User: A methionine sits amid the strands of this site, on a DUF5666 domain-containing protein from Nitrospirota. What suits a helical minibinder there?

The target: MMRRLFGILFFLVLFSPVSWAHEGSAHIMGTVTEIAADHVVVQTTDAKTVTIKTTAKTSYRTTKEASSRDALKVGHRVVAEVTKDATGMTASELRFSSVPPKPGAH

The starting binder: SREEESEVIESILEIQVKYDDEDEFRRAMDRLIDSIESPRLLRFILEIVRINFSGQPRLLRALERRVEARLAQ

Backbone model:
Amino acid sequence: MMRRLFGILFFLVLFSPVSWAHEGSAHIMGTVTEIAADHVVVQTTDAKTVTIKTTAKTSYRTTKEASSRDALKVGHRVVAEVTKDATGMTASELRFSSVPPKPGAH
Amino acid sequence: SREEESEVIESILEIQVKYDDEDEFRRAMDRLIDSIESPRLLRFILEIVRINFSGQPRLLRALERRVEARLAQ
């Protein structure tokens, strides 16, 4: 009687919106592990990977300065401002450190 | 404001680059949280912390408590 309803509820809970701000954006922290033509891959601090789409509208910044996609490198620490839609996460802004990774950090 | 949020993100990025030890990172984040007077900016940081440290419950709780203590003042 109730088993089929519980299966549906479990599926809906998995797809409930995580608290992605509906009018705002979320911020993903991590390290760039891959740069492709239309996305970047970021490893988060808990060793998970997140694929973040990039478009012609995506802005790139280092500190407070505008930068370019060409300045972004694998190994850079980033904070990505993202929005989520039906196809995944898209970056409105990628802010990254241009400081080389600390040698002792391995 | 957007400028203030940008300053917070810059500070978080610098802390992230400088500290790879969890206790050092937490203490640096605590100093940042302590320096912020705006309840709006404190809630901004709280959301960032909740998203990014959900897999590290001790760090998450410590940072949440720090922000919540500031908001209660």

Expert: The binder's first and third helices lie against those strands, around target Met29. All structures and affinity changes here are computed predictions, not measurements. Each trial mutates the reference, the best binder so far. Contact partners are target residues unless stated otherwise.

User: What about p.Glu10Leu/p.Val17Leu? In the first helix, Glu10 rests on Thr63 and Val17 on Arg77.

Expert: The pair is expected to reduce affinity sharply. No reliable binding arrangement emerges. Leucine may suit these polar partners poorly, but the mutations cannot be judged separately.

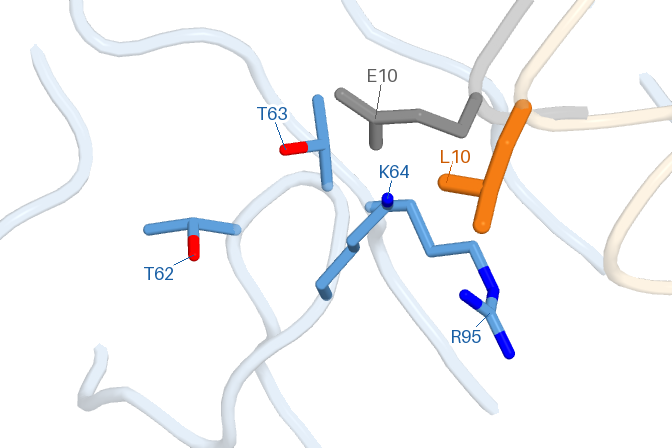
Position 10 in p.Glu10Leu near Thr63 and Arg95, with the old side chain gray, the new orange and target residues blue. In every panel, a dashed line is a polar contact in that particular model; the text follows the consensus of the predictions, so the two can differ.

User: And p.Phe44Ser, where the third helix meets His27?

Expert: Expect reduced affinity. Serine makes no lasting contact, probably being too small to cover the histidine ring.

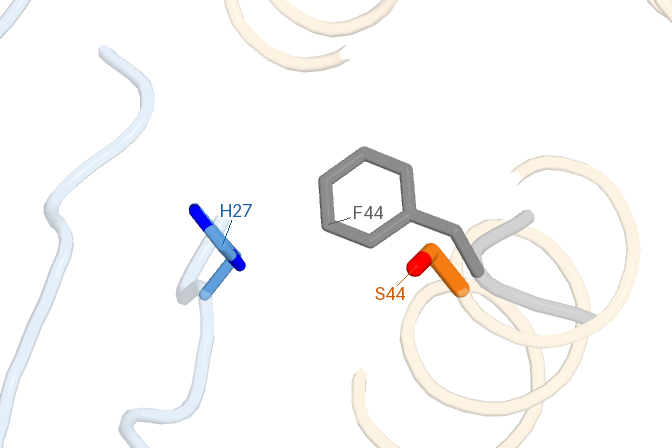
p.Phe44Ser beside target His27.

User: Glu3 has no stable partner. What does p.Glu3Asp do?

Expert: Predicted affinity is essentially unchanged. Aspartate keeps the charge and likewise stays off the target.

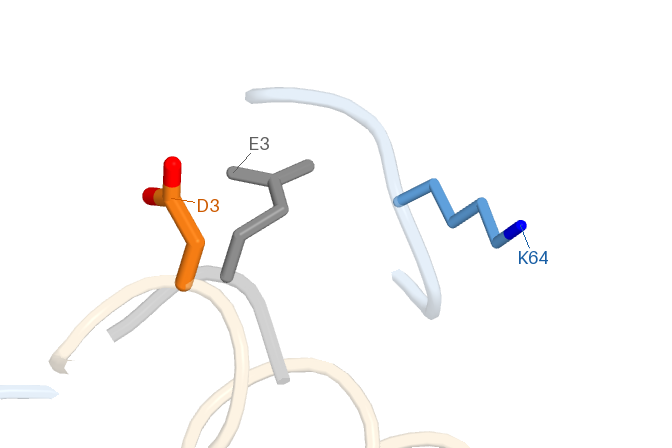
p.Glu3Asp with target Lys64.

User: What if p.Glu10Asn replaces the glutamate against Thr63?

Expert: This is expected to enhance affinity, and it becomes the reference. Asn10 still touches Thr63 and hydrogen-bonds to its backbone and to Arg95, while binder Glu14 gains a hydrogen bond to Thr63. A short amide, both donor and acceptor, seems well matched to these partners.

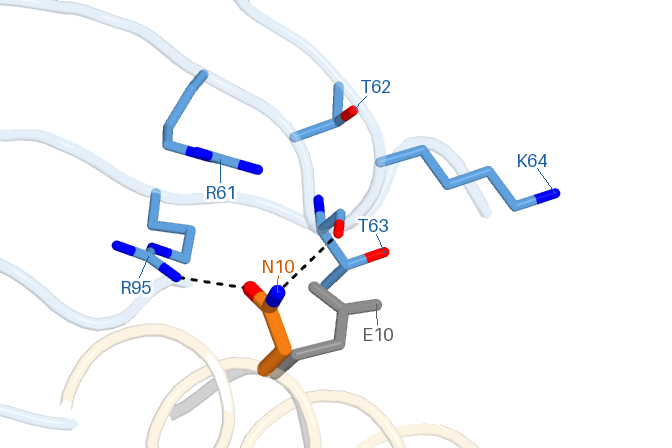
p.Glu10Asn near target Thr63 and Arg95.

User: How about p.Val17Ile/p.Gly55Leu? Val17 now touches Arg77 and Val99, and Gly55, in a loop, grazes Asp46.

Expert: Together they are expected to reduce affinity. Ile17 meets Arg77 and Ser97, and Leu55 lies against Asp46 and Lys48, its backbone bonding to Asp46. However, binder Glu14 loses Thr63 and binder Gln56 loses its bond to Thr45, which may outweigh the gains.

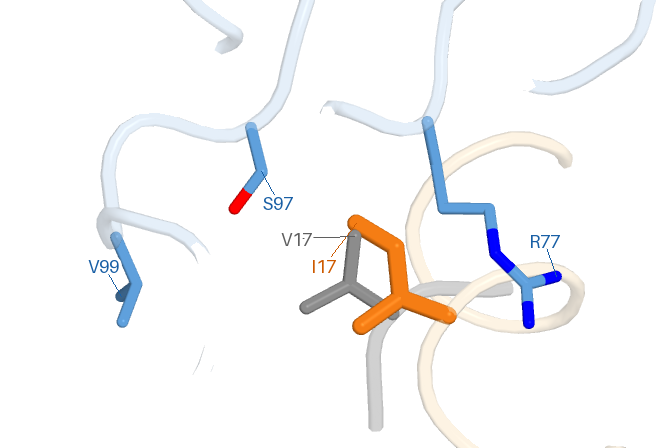
p.Val17Ile among target Arg77, Ser97 and Val99.

User: Arg2 forms a salt bridge with Glu81. What happens with p.Arg2His?

Expert: Affinity is expected to hold about level. The bridge disappears without replacement, suggesting it contributes little.

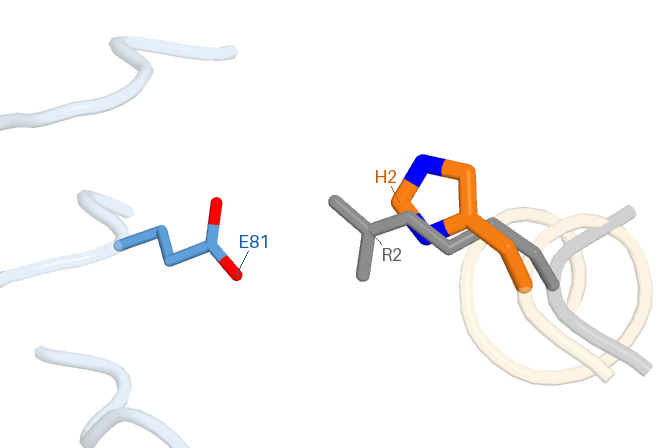
p.Arg2His with target Glu81.

User: Consider p.Ser6Trp/p.Phe53Ser. Ser6 hydrogen-bonds to Arg95, and Phe53 leans on Met29 and Thr45.

Expert: A large reduction in affinity is predicted. Trp6 lies against Glu93 and Arg95 without serine's hydrogen bonds, Ser53 only brushes Asp46, and binder Glu14 loses Thr63. Both the lost bonds and the missing ring could matter.

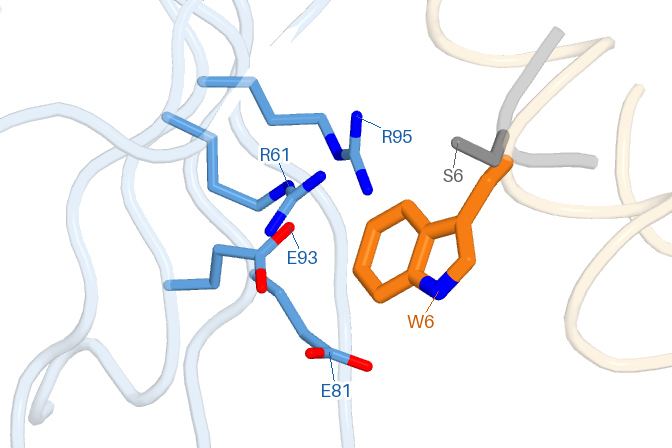
p.Ser6Trp near target Glu93 and Arg95.

User: And p.Asn52Gln? Asn52 hydrogen-bonds to the backbone of His27 and Met29, touches Ile28, and bonds to Thr45 through its own backbone.

Expert: That one extra methylene is expected to reduce affinity greatly. The binder has no dependable placement. Backbone partners can hardly move, so the amide probably needs asparagine's exact reach.

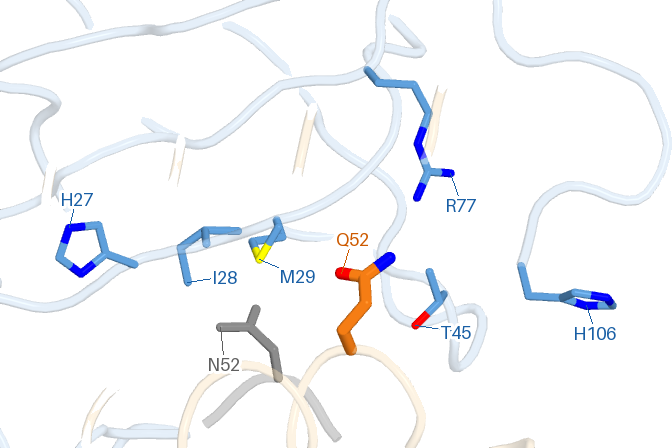
p.Asn52Gln near target His27, Ile28, Met29 and Thr45.

User: What of p.Arg2Tyr/p.Ile48Ser, changing the Glu81 partner and an isoleucine against His27?

Expert: Predicted affinity falls steeply. Tyr2 hydrogen-bonds to Arg61 and Glu93, but Ser48 scarcely reaches His27 or Met29, and binder Phe53 leaves Met29. Since histidine is tolerated at position 2, lost packing at 48 is the likelier cause.

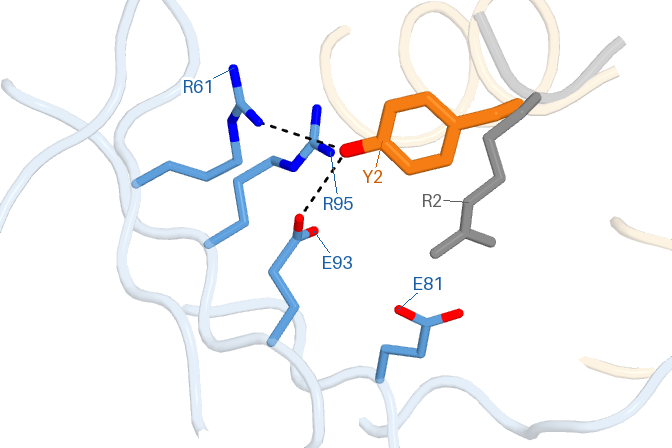
p.Arg2Tyr near target Arg61, Glu81 and Glu93.

User: What does p.Phe53Gln do to the ring's position against Met29 and Thr45?

Expert: It is expected to reduce affinity substantially. Gln53 finds no lasting partner and the binder shifts: its Gln16 leaves Met29, and its Asn52 loses the bond to Thr45. The ring apparently steadies neighbouring contacts by covering the methionine.

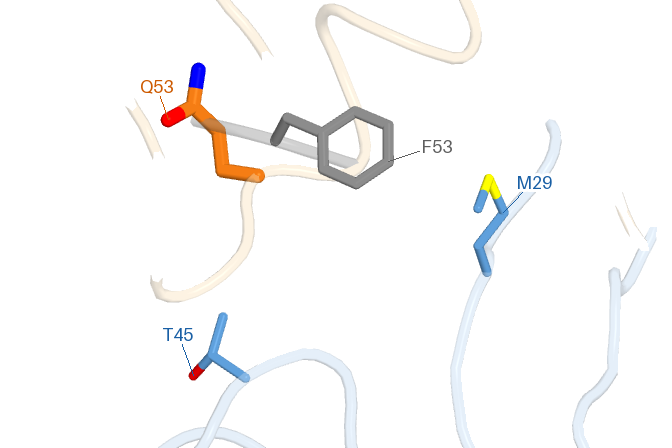
p.Phe53Gln with target Met29 and Thr45.

User: And p.Asn10Arg/p.Leu13Tyr? Asn10 bonds to Thr63 and Arg95, while Leu13 nestles among Thr63, Arg77, Val78, Val79, Arg95 and Phe96.

Expert: Expect much lower affinity. No convincing complex is predicted. Tyrosine may overfill leucine's space, and arginine would bring positive charge near Arg95.

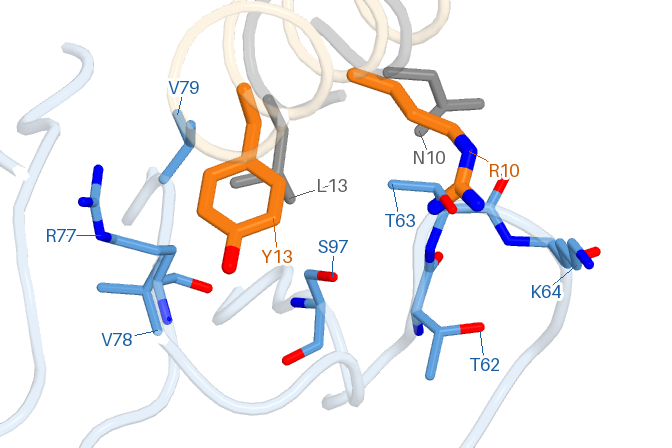
p.Asn10Arg/p.Leu13Tyr overlaid on the reference's placement, near target Thr63, Arg77 and Val79.

User: What if p.Arg2Ala trims the side chain paired with Glu81?

Expert: No real change in affinity is expected. Alanine makes no stable contact, again suggesting that the bridge is dispensable.

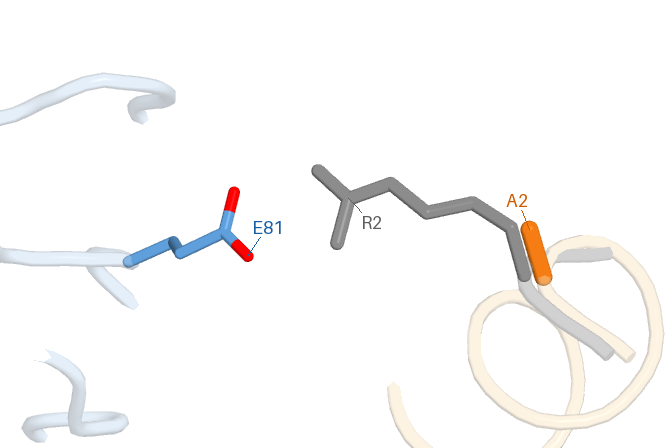
p.Arg2Ala with target Glu81.

User: How about p.Ile9Tyr/p.Lys18Leu? Ile9 sits against His27, Val79 and Arg95, and Lys18 has no regular partner.

Expert: The pair is expected to reduce affinity heavily. The binder docks differently, with Tyr9 on Phe15 and Leu18 in much of the space binder Leu13 held. Tyrosine may not fit the original site, or the new leucine may encourage a competing arrangement.

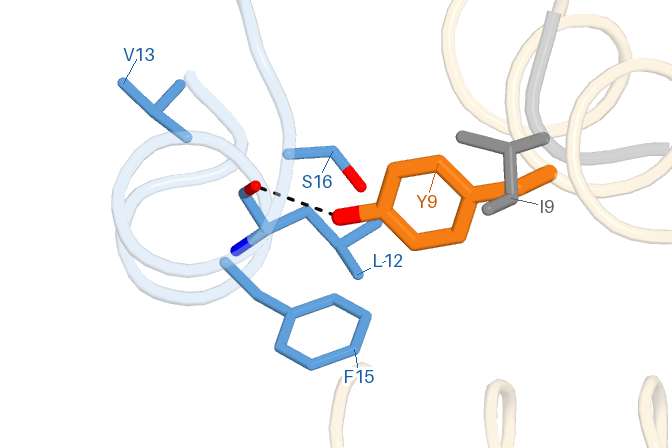
p.Ile9Tyr near target Leu12, Val13, Phe15 and Ser16, with the reference overlaid on the variant's placement.

User: And p.Ile9Glu/p.Glu47Val, changing that same isoleucine and a glutamate that skims Ser25?

Expert: Modelled affinity drops a long way. The binder's position becomes uncertain. Burying a charge against Val79 is a plausible cause, though Val47 is not tested alone.

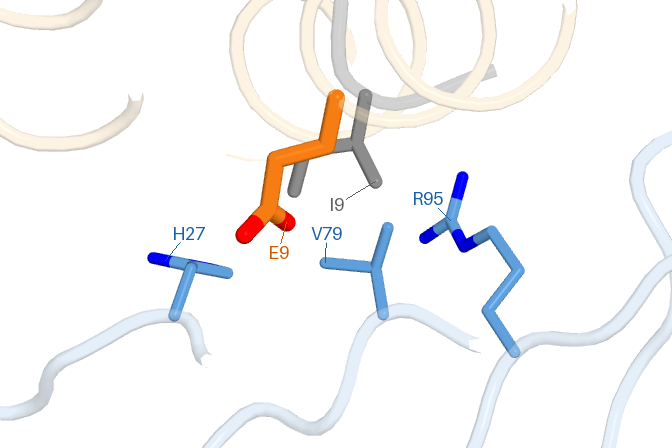
p.Ile9Glu overlaid on the reference's placement, with target His27, Val79 and Arg95.

User: What about p.Leu13Lys/p.Glu14Leu? Leu13 occupies the patch around Val79, and Glu14 bonds to Thr63.

Expert: A severe loss of affinity is expected. No trustworthy arrangement appears. Lysine would put positive charge between Arg77 and Arg95, and leucine cannot make glutamate's hydrogen bond, so either could contribute.

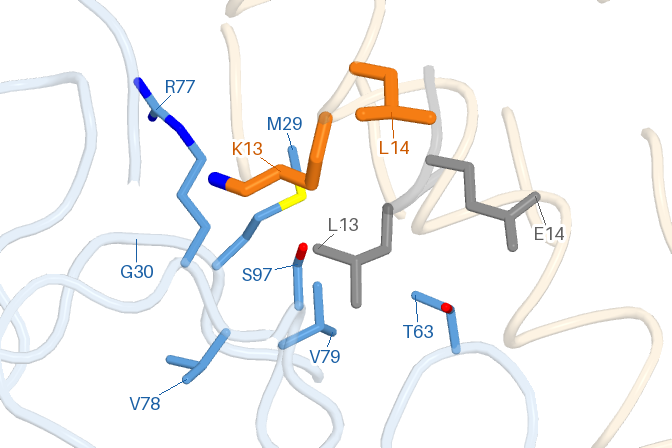
p.Leu13Lys/p.Glu14Leu near target Thr63, Arg77 and Val79.

User: Gln56 hydrogen-bonds to the Thr45 backbone. How does p.Gln56Asn fare?

Expert: It leaves expected affinity about the same. Asn56 loses the bond, while binder Ile51 settles against Ala26. The bond seems minor, or its loss is offset.

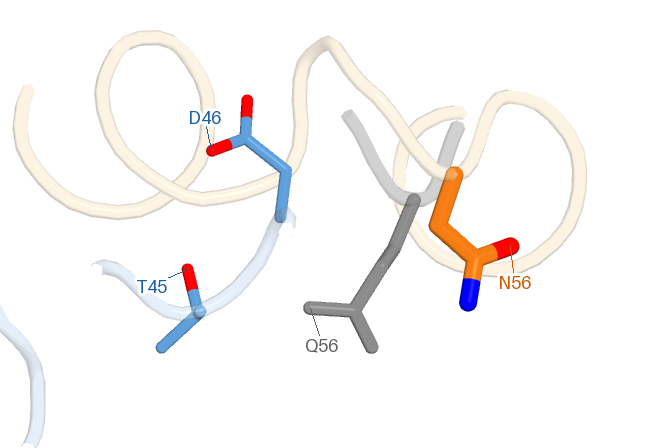
p.Gln56Asn with target Thr45 and Asp46.

User: And p.Val17Tyr/p.Gln56Arg, at the contacts with Arg77, Val99 and Thr45?

Expert: These are expected to reduce affinity. Tyr17 keeps Val99 but loses Arg77, and Arg56 hardly touches Thr45 or Asp46. As position 56 tolerates losing its bond, the bulky tyrosine is the likelier culprit.

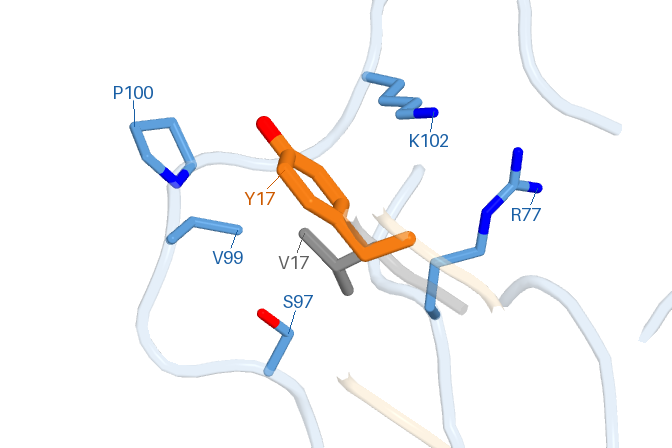
p.Val17Tyr near target Arg77, Ser97 and Val99.

User: What about p.Ile48Asn/p.Gly55Lys? Ile48 touches His27, and Gly55 is just within reach of Asp46.

Expert: The prediction is far weaker binding. Asn48 still meets His27 and Lys55 lies against Asp46 and Lys48, but binder Asn52 loses Ile28. A polar residue at 48 may support that asparagine poorly, or the loop may need glycine's flexibility.

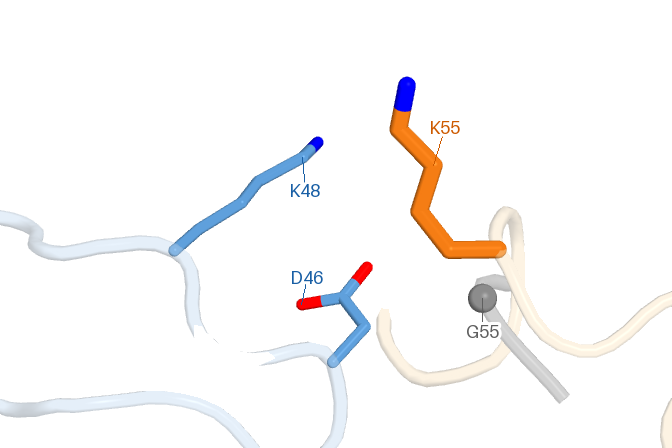
p.Gly55Lys with target Asp46 and Lys48.

User: And p.Gln16Phe/p.Ile51Leu? Gln16 lies against Met29 and Arg77, while Ile51 brushes Ala26, His27 and Ile28.

Expert: The pair is expected to enhance affinity, and it becomes the reference. Phe16 spans Met29, Gly30, Thr45 and Arg77, its backbone bonding to Arg77. Leu51 stays in light contact, and the backbones of binder Ser54 and Gly55 bond to Asp46. Broader cover of the methionine is a plausible reason, but neither mutation is isolated.

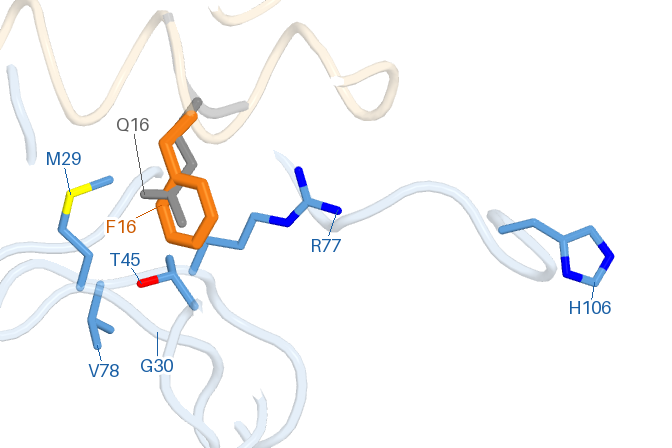
p.Gln16Phe near target Met29, Gly30, Thr45 and Arg77.

User: Which design is best overall?

Expert: This reference, carrying p.Glu10Asn/p.Gln16Phe/p.Ile51Leu. It is expected to bind far more strongly than the starting design, and its interface is modelled with confidence.

Its sequence: SREEESEVINSILEIFVKYDDEDEFRRAMDRLIDSIESPRLLRFILEIVRLNFSGQPRLLRALERRVEARLAQ

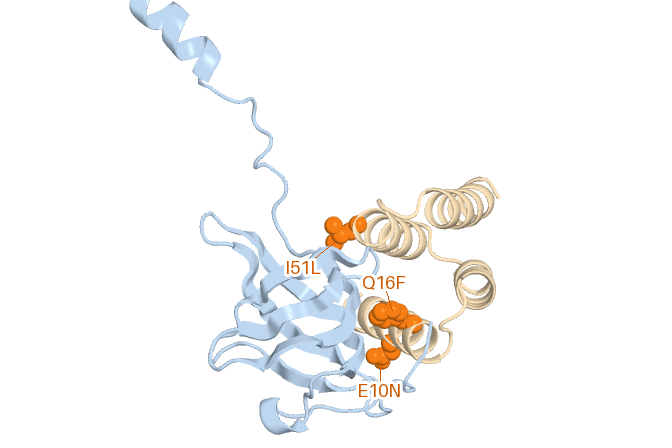
The final complex, with the target pale blue, the binder pale orange and side chains that differ from the start as orange spheres.

User: So what does this target want?

Expert: The predictions favor hydrophobic cover for its strands: binder Phe53, and probably Phe16, around Met29; Phe44 and Ile48 on His27; and Ile9 and Leu13 around Val79. They also favor short polar side chains with the right reach: Asn52 for the backbone of His27 and Met29, Asn10 for Thr63 and Arg95, and possibly Ser6 for Arg95. Binder positions 2, 3 and 56 tolerate some change.

They argue against lengthening Asn52 or putting small or polar residues in place of Phe44 or Phe53. With less certainty, because those mutations come in pairs, they also disfavor charges or large rings at 9 and 13, polar residues at 48, and anything larger than Val17 or Gly55.